# A nanobody against a Frackibacter signal transducing protein

The target is a signal transducing protein from unclassified Candidatus Frackibacter.

Target sequence: MSNNNKSGGYVPIYFTQDEYDAKIVKSCLEAGGFKARIHLDARVGYGIIIDPLDNIKVLVPVNEAEAAVEFLTESELEVD

Starting nanobody, numbered sequentially: QVQLVESGGGSVQPGGSLRLSCVVSGYFGEIKFMGWFRQVPGKGLEWVSGIFVGGGARYYADSVKGRFTISQDNAKNTVYLQMNSLKPEDTAMYYCAALETDYSSGILKAYWGKGTQVTVSS

Structure prediction before any mutation:
């Protein structure tokens, strides 16, 4: 009933106050084959940034989110 | 706690080569992914190349494919960027970055070096 916008189904999976940290997380996700977007929650104009936490988000499609989080947090050396 | 130190920058003529190194030191969990980024003054940070430390899979921005090669030496905790056929547009400050995964806490941490300058001019 709520959101019927299947093309806009992105969810945040990583939060930071540092844009550079978001860029390396995005590059890692894209290297892993995931779609990734950076969203800066800031208002337009002369940098009216209202959010006290100043969140920068890395988003992936909702259908990729569980796999993306698992990918980011799993060891590549986990298998013996 | 984790420290990244880049080296190997310098000045070179177009068509020349440079090899950058990034040494990881300090106590850390698993470094999952390392990458090189570059920045021209007044421009945003541009991703150049990345490598998954465990599996060794390597990735490149389109602008450097075929000219740059990322590699690693896990015994030294060192990542390299071999830059061949350098062009004036490759002039930038080059930064090494790493993503650490800490299994005990489940936290991702990003670390950045201070950068090494690469200048390509005739």
């Amino acid at each position: 009933m709520s959101n019927n916008n299947k093309s806009g189904g992105y969810v945040p999976i990583y939060f930071t106050q540092d844009e550079y940290d978001a860029k390396i997380v995005k590059s890692c996700l894209e290297a892993g084959g995931f779609k990734a977007r950076i969203h800066l929650d800031a208002r337009v104009g002369y940098g009216i940034i209202i959010d006290p936490l100043d969140n920068i988000k890395v988003l992936v499609p909702v259908n990729e989110a569980e796999a993306a989080v698992e990918f980011l947090t799993e060891s590549e050396l986990e298998v013996d | 706690q984790v420290q990244l130190v880049e080296s190997g920058g310098g000045s070179v003529q177009p068509g020349g080569s440079l090899r950058l190194s990034c040494v990881v030191s300090g106590y850390f969990g698993e470094i999952k992914f390392m990458g090189w980024f570059r920045q021209v003054p007044g421009k945003g940070l541009e991703w150049v190349s990345g490598i998954f430390v465990g599996g060794g899979a390597r990735y490149y921005a389109d602008s450097v494919k075929g000219r740059f090669t990322i590699s690693q030496d896990n015994a030294k905790n060192t990542v390299y960027l071999q830059m061949n056929s350098l062009k004036p547009e490759d002039t930038a400050m080059y930064y090494c970055a790493a993503l650490e995964t800490d299994y005990s806490s489940g936290i991702l941490k990003a670390y950045w070096g201070k950068g090494t300058q690469v200048t390509v001019s005739s």

All structures and outcomes here are computed rather than measured, with each effect judged by comparing predicted interfaces.

## The binder's loops and target residues 70 to 77

Trial 1 combines the binder swaps K32Y, F52W, Y103Q and A110F, and predicted affinity is far lower. In the starting binder, Lys32 hydrogen-bonds to the backbone of target Phe71 and Glu74, while Phe52 lies against target Cys28, Ala31, Phe71 and Glu76. Larger rings may not fit there, but the variant cannot be placed reliably. The starting design remains the parent sequence, the one that receives the next swaps.

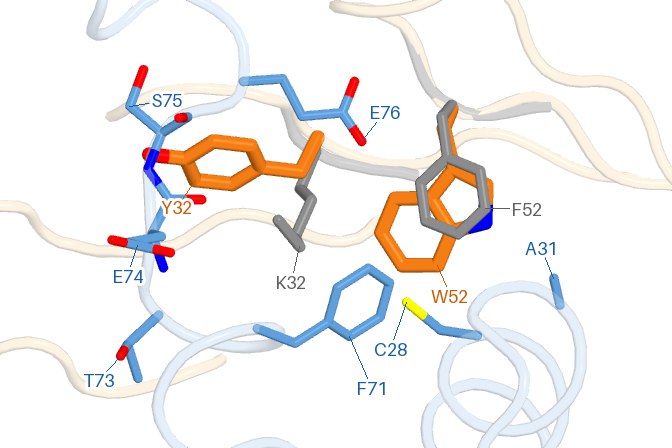
K32Y and F52W overlaid on the parent's pose near target Cys28, Phe71 and Glu74, with old side chains gray, new ones orange and target residues blue. Dashes in these pictures mark polar contacts in a single prediction; the text goes by what most predictions agree on, which may be fewer bonds.

Trial 2 makes V53S, T101V, G106R and L108I, and comes out ahead in the prediction. In the binder's CDR3 loop, Gly106 only grazes target Thr73, whereas Arg106 hydrogen-bonds to it and forms a salt bridge with target Glu70. Binder Ile108 keeps leucine's contacts with target Tyr14 and Leu72 and adds Thr73. Binder Val101 loses a hydrogen bond to the target backbone, and Ser53 hardly reaches the target. A positive charge plausibly suits this acidic stretch, though no swap is tested alone. All four enter the parent sequence.

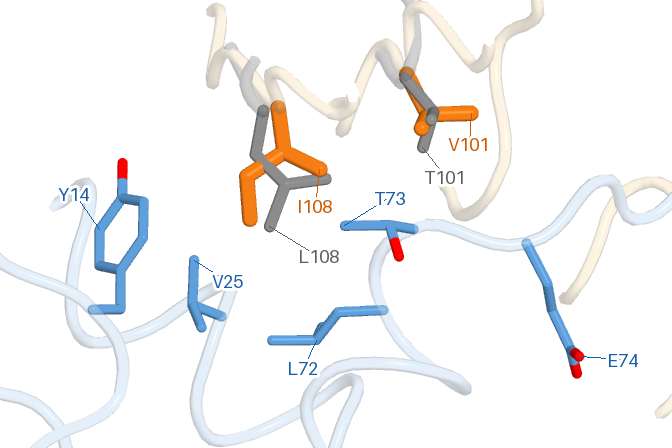
L108I and T101V beside target Tyr14, Leu72 and Thr73.

Trial 3, with E30R, K32F, F33Y and F52E, gives a much poorer predicted binder and is set aside. The parent's Glu30 and Lys32, both in CDR1, hydrogen-bond to the target backbone, and Lys32 now also pairs with target Glu76. No dependable pose emerges, but phenylalanine cannot supply lysine's bonds, and binder Glu52 would bring a charge to a largely nonpolar patch.

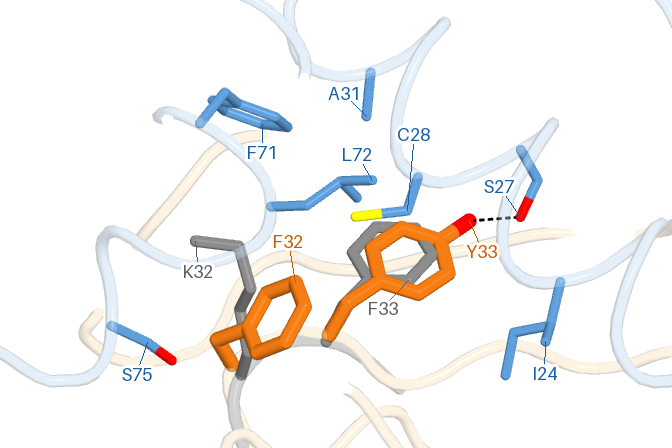
K32F and F33Y near target Ser27, Cys28 and Phe71.

Trial 4 introduces K32F, Y59R, V101A and R106V, a set expected to reduce affinity sharply. It removes the binder side chains that form salt bridges with target Glu76 and Glu70, along with the tyrosine bonded to the backbone of target Ala31. Any of these losses could matter, as the new arrangement is uncertain. The parent sequence stays.

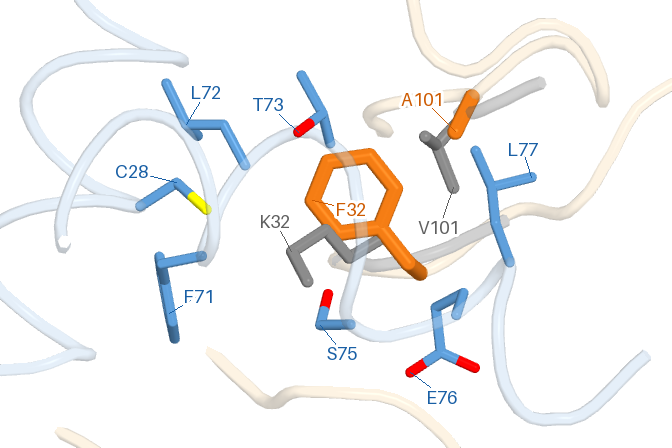
K32F and V101A near target Phe71, Thr73 and Glu76.

## Around target Cys28, Ala31 and the acidic tail

Trial 5 tests F52L alone, in CDR2, and predicted affinity is lower, so the binder keeps Phe52. Leucine still meets target Ala31 and Phe71 but loses Cys28 and Glu76, and the salt bridge from binder Arg106 also disappears. Hydrophobicity alone seems insufficient: the broad ring spans more of this surface.

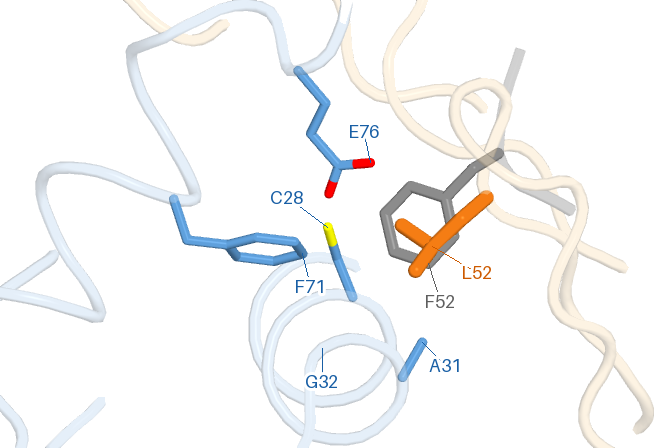
F52L among target Cys28, Ala31, Phe71 and Glu76.

Trial 6 brings E30S, Y103R, R106L and A110V, and comes out behind in the prediction. Binder Ser30 loses glutamate's hydrogen bonds to the target's C-terminal tail, and Arg103 only brushes the target where tyrosine rested on it. Binder Leu106 touches target Thr73 without arginine's polar bonds. Binder Val110 adds a contact with target Ile24, apparently too little to compensate. None is kept.

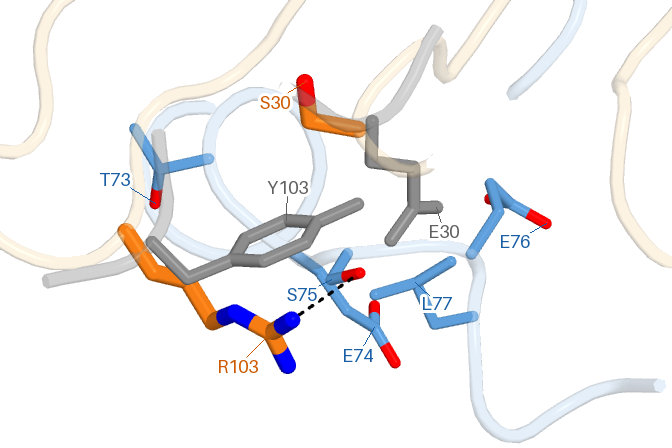
E30S and Y103R along target Thr73 to Leu77.

In trial 7, K32Y, F33L, S53A and Y59R together are predicted to be very harmful, and the parent sequence stands. The parent's Phe33 covers target Ile24, Ser27, Cys28 and Ala31 along one helix face. Losing that ring and the bonds from binder Lys32 could be costly, though there is no trustworthy pose to check.

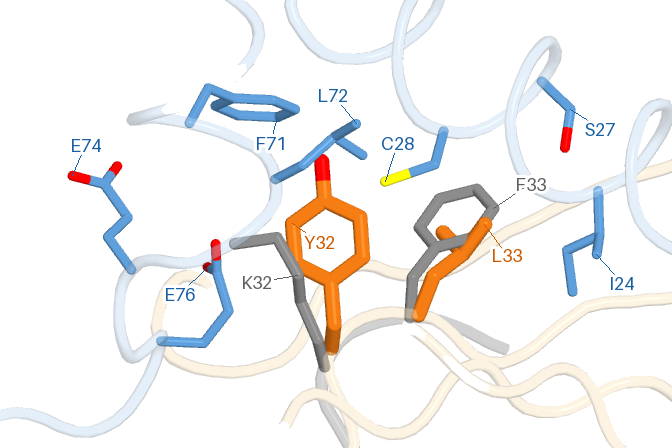
K32Y and F33L overlaid on the parent's pose near target Ile24, Cys28 and Phe71.

Trial 8 makes F33Y, G54A, Y59F and Y103R, yielding a better predicted binder. Binder Tyr33 gives up target Ala31 but stays on the helix, where its hydroxyl bonds to target Ser27. Binder Ala54 rests against target Glu76, which glycine scarcely reaches. These gains may outweigh the hydrogen bond lost at binder position 59 and the packing lost at 103, but their shares cannot be separated. All four carry forward.

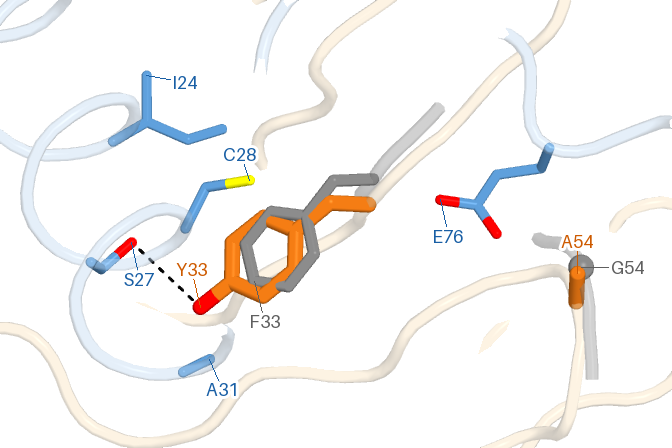
F33Y and G54A with target Ile24, Ser27 and Glu76.

Trial 9 is the single swap K32R, which is expected to enhance affinity and joins the parent sequence. Like lysine, binder Arg32 bonds to the backbone of target Phe71 and Glu74, and it adds that of Leu77. Lysine's salt bridge to target Glu76 and its nonpolar contacts are lost. Meanwhile, binder Phe52 and Ala57 gain target Val79, and binder Ala54 gains target Glu78. Arginine's branched set of hydrogen-bond donors may hold the tail where CDR2 can reach it.

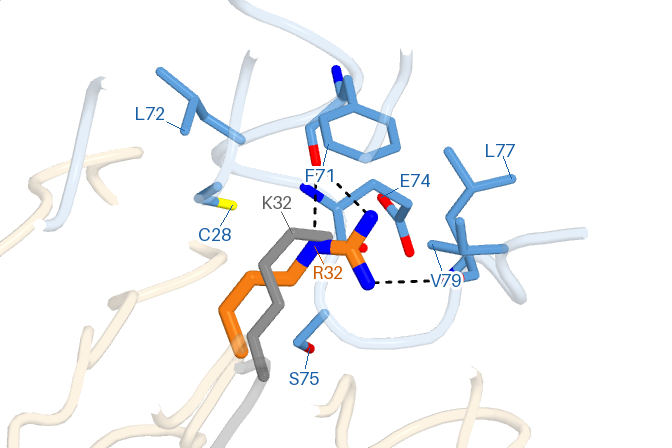
K32R beside target Phe71, Glu74, Leu77 and Val79.

## The helix at target Ile24 and the tail at Val79

Trial 10 applies A57T, A98E, L99I and I108V; predicted affinity is much lower, and the set is dropped. Binder Ile99 and Val108 keep their predecessors' partners, and position 98 remains marginal. Binder Thr57, however, loses target Val79, and the other tail contacts gained in trial 9 vanish. A looser tail may explain the result, but the swap responsible is unclear.

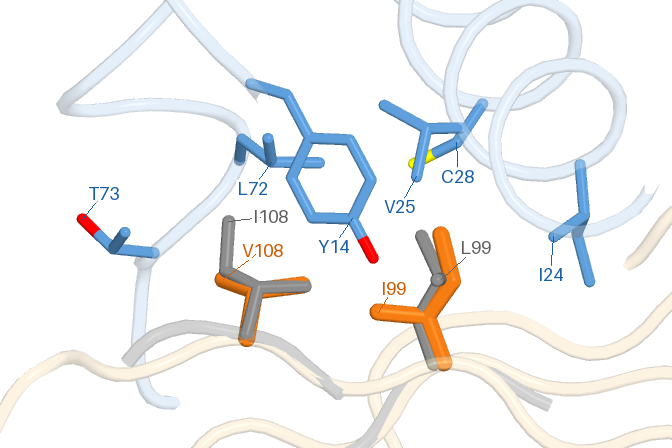
L99I and I108V against target Tyr14, Ile24, Val25 and Leu72.

Trial 11, carrying R32L, A97M, A98I and V101R, comes out far behind in the prediction and is discarded. Leucine cannot reproduce the bonds from binder Arg32 to the target backbone, and Met97 may crowd target Ile24, which alanine already touches. Both are inferences, since the variant's placement is unresolved.

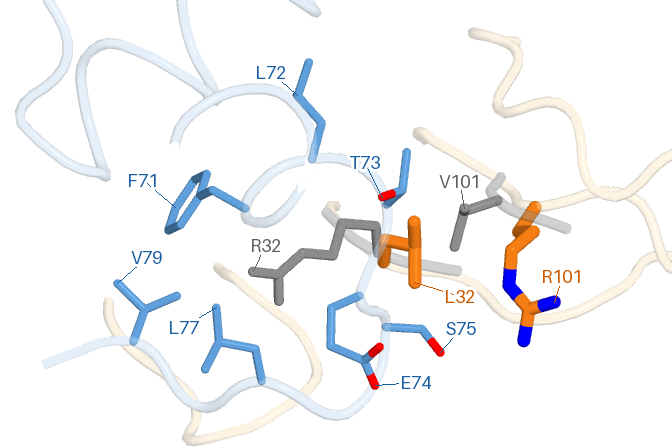
R32L and V101R overlaid on the parent's pose near target Phe71, Thr73 and Leu77.

With E30S, F52R, F59N and A110F, trial 12 is a far poorer predicted binder, leaving the parent sequence unchanged. The parent's Phe52 and Phe59 both touch target Ala31 and Val79. Polar replacements probably suit these nonpolar partners badly, although the prediction settles on no clear pose.

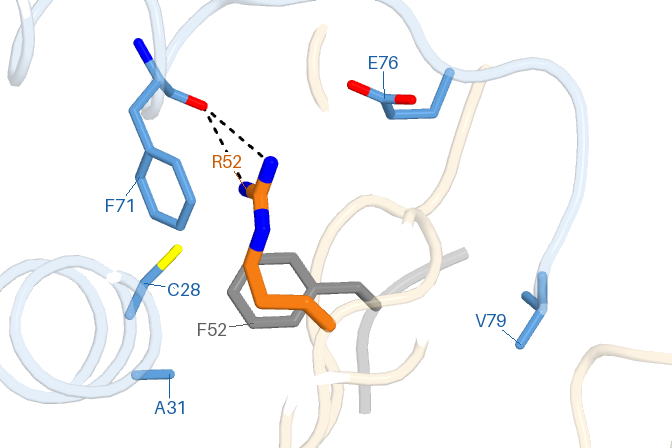
F52R near target Cys28, Ala31, Phe71 and Val79.

Trial 13 tries F52L on the current parent sequence, and the swap is predicted to be very harmful. Leucine retains target Ala31 and Phe71 but misses Cys28 and Val79, while binder Glu30, Arg32 and Ala54 also lose tail contacts. The penalty exceeds that in trial 5, perhaps because the ring now helps seat the tail's end. Binder Phe52 stays.

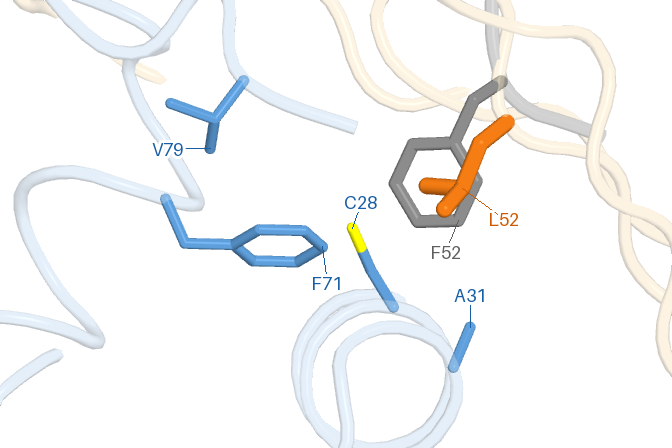
F52L among target Cys28, Ala31, Phe71 and Val79.

## CDR3, CDR1 and the target's helices

Trial 14 combines A54G, A57L, A97V and R106S, and is expected to reduce affinity greatly. The parent's alanines touch target Glu76, Glu78, Val79 and Ile24, and its Arg106 bonds to target Thr73. Changing side-chain size at these sites may leave gaps or clashes, but the modelled complex is too uncertain to tell. Nothing carries forward.

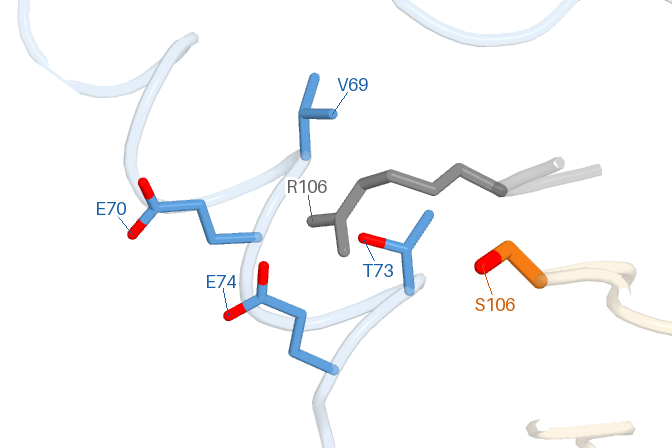
R106S near target Glu70 and Thr73.

For trial 15, with Y33R, L99M, V101M and R103N, predicted affinity is far lower, and the parent sequence holds. Its Tyr33 and Leu99 both cover target Ile24 and Cys28, and its Arg103 by now forms salt bridges with target Glu74 and Glu76. Both packing and charge pairing may suffer, though no reliable pose shows how.

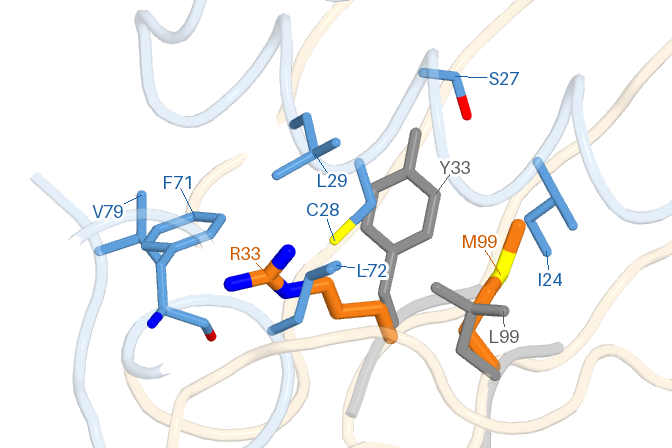
Y33R and L99M overlaid on the parent's pose near target Ile24, Ser27 and Cys28.

Trial 16 makes only A110L, which comes out far behind in the prediction and is not kept. Alanine touches target Asp21, while leucine also reaches Tyr14, Ile24 and Val25. Yet contacts with target Leu77, Glu78 and Val79 are lost elsewhere. The extra bulk may shift the target, so that closer local packing costs the interface as a whole.

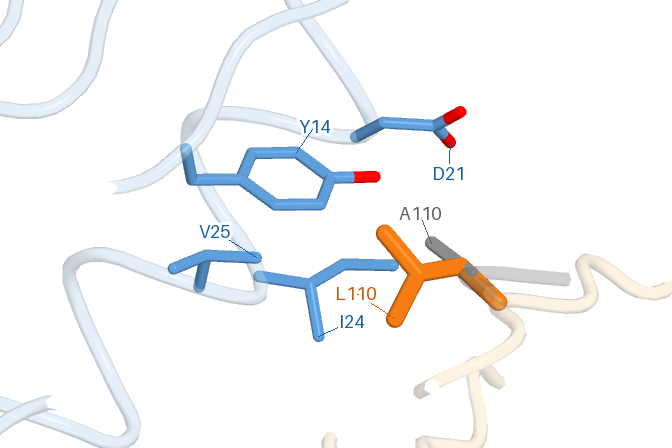
A110L beside target Tyr14, Asp21, Ile24 and Val25.

Trial 17 introduces Y33F, G55S, F59Y and R106G, a combination predicted to be strongly harmful. Binder Phe33 loses the hydrogen bond to target Ser27, and binder Gly106 loses the one to target Thr73. Binder Ser55 stays peripheral, while Tyr59 regains a bond to target Ala31 but leaves target Val79. Other tail contacts go too, and any of these losses may contribute. The set is dropped.

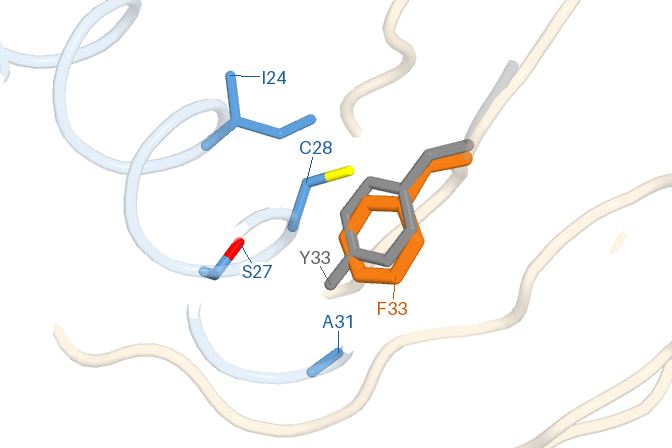
Y33F against target Ile24, Ser27 and Cys28.

## The whole interface

The best design comes from trial 9 and is a far better predicted binder than the start, with a confidently modelled interface. It carries K32R, F33Y, V53S, G54A, Y59F, T101V, Y103R, G106R and L108I.

Final sequence: QVQLVESGGGSVQPGGSLRLSCVVSGYFGEIRYMGWFRQVPGKGLEWVSGIFSAGGARFYADSVKGRFTISQDNAKNTVYLQMNSLKPEDTAMYYCAALEVDRSSRIIKAYWGKGTQVTVSS

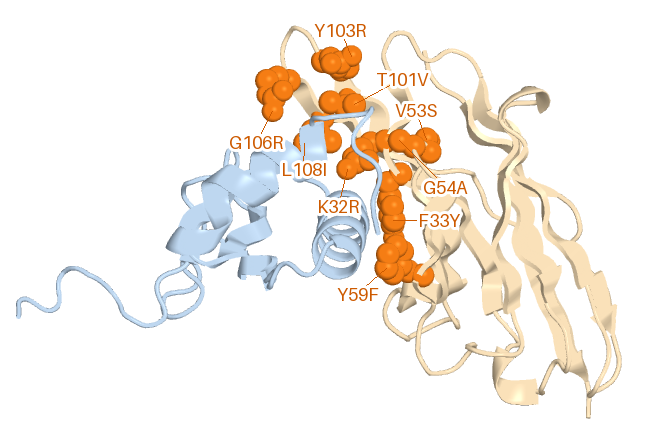
The final complex, with the target pale blue, the binder pale orange and side chains that differ from the start as orange spheres.

The predictions favor a binder that covers the target helix from Tyr20 to Ala31 while holding the acidic tail. Single swaps give the clearest evidence: arginine at binder position 32 to bond with the target backbone, phenylalanine at 52 to span helix and tail, and a small alanine at 110.

Grouped swaps give more tentative support to binder Tyr33 for its ring and hydroxyl, alanines at 54 and 57, nonpolar residues at 59, 99 and 108, and arginines at 103 and 106 near the target's glutamates. Binder framework residues Phe37, Gln39, Leu45, Trp47 and Trp112 also meet the helix but are untested.

The predictions disfavor leucine at 52 or 110, and every tested combination that puts an aromatic or leucine at 32 or a charge at 52. They also weigh against any gain in local packing that comes at the expense of the target's tail.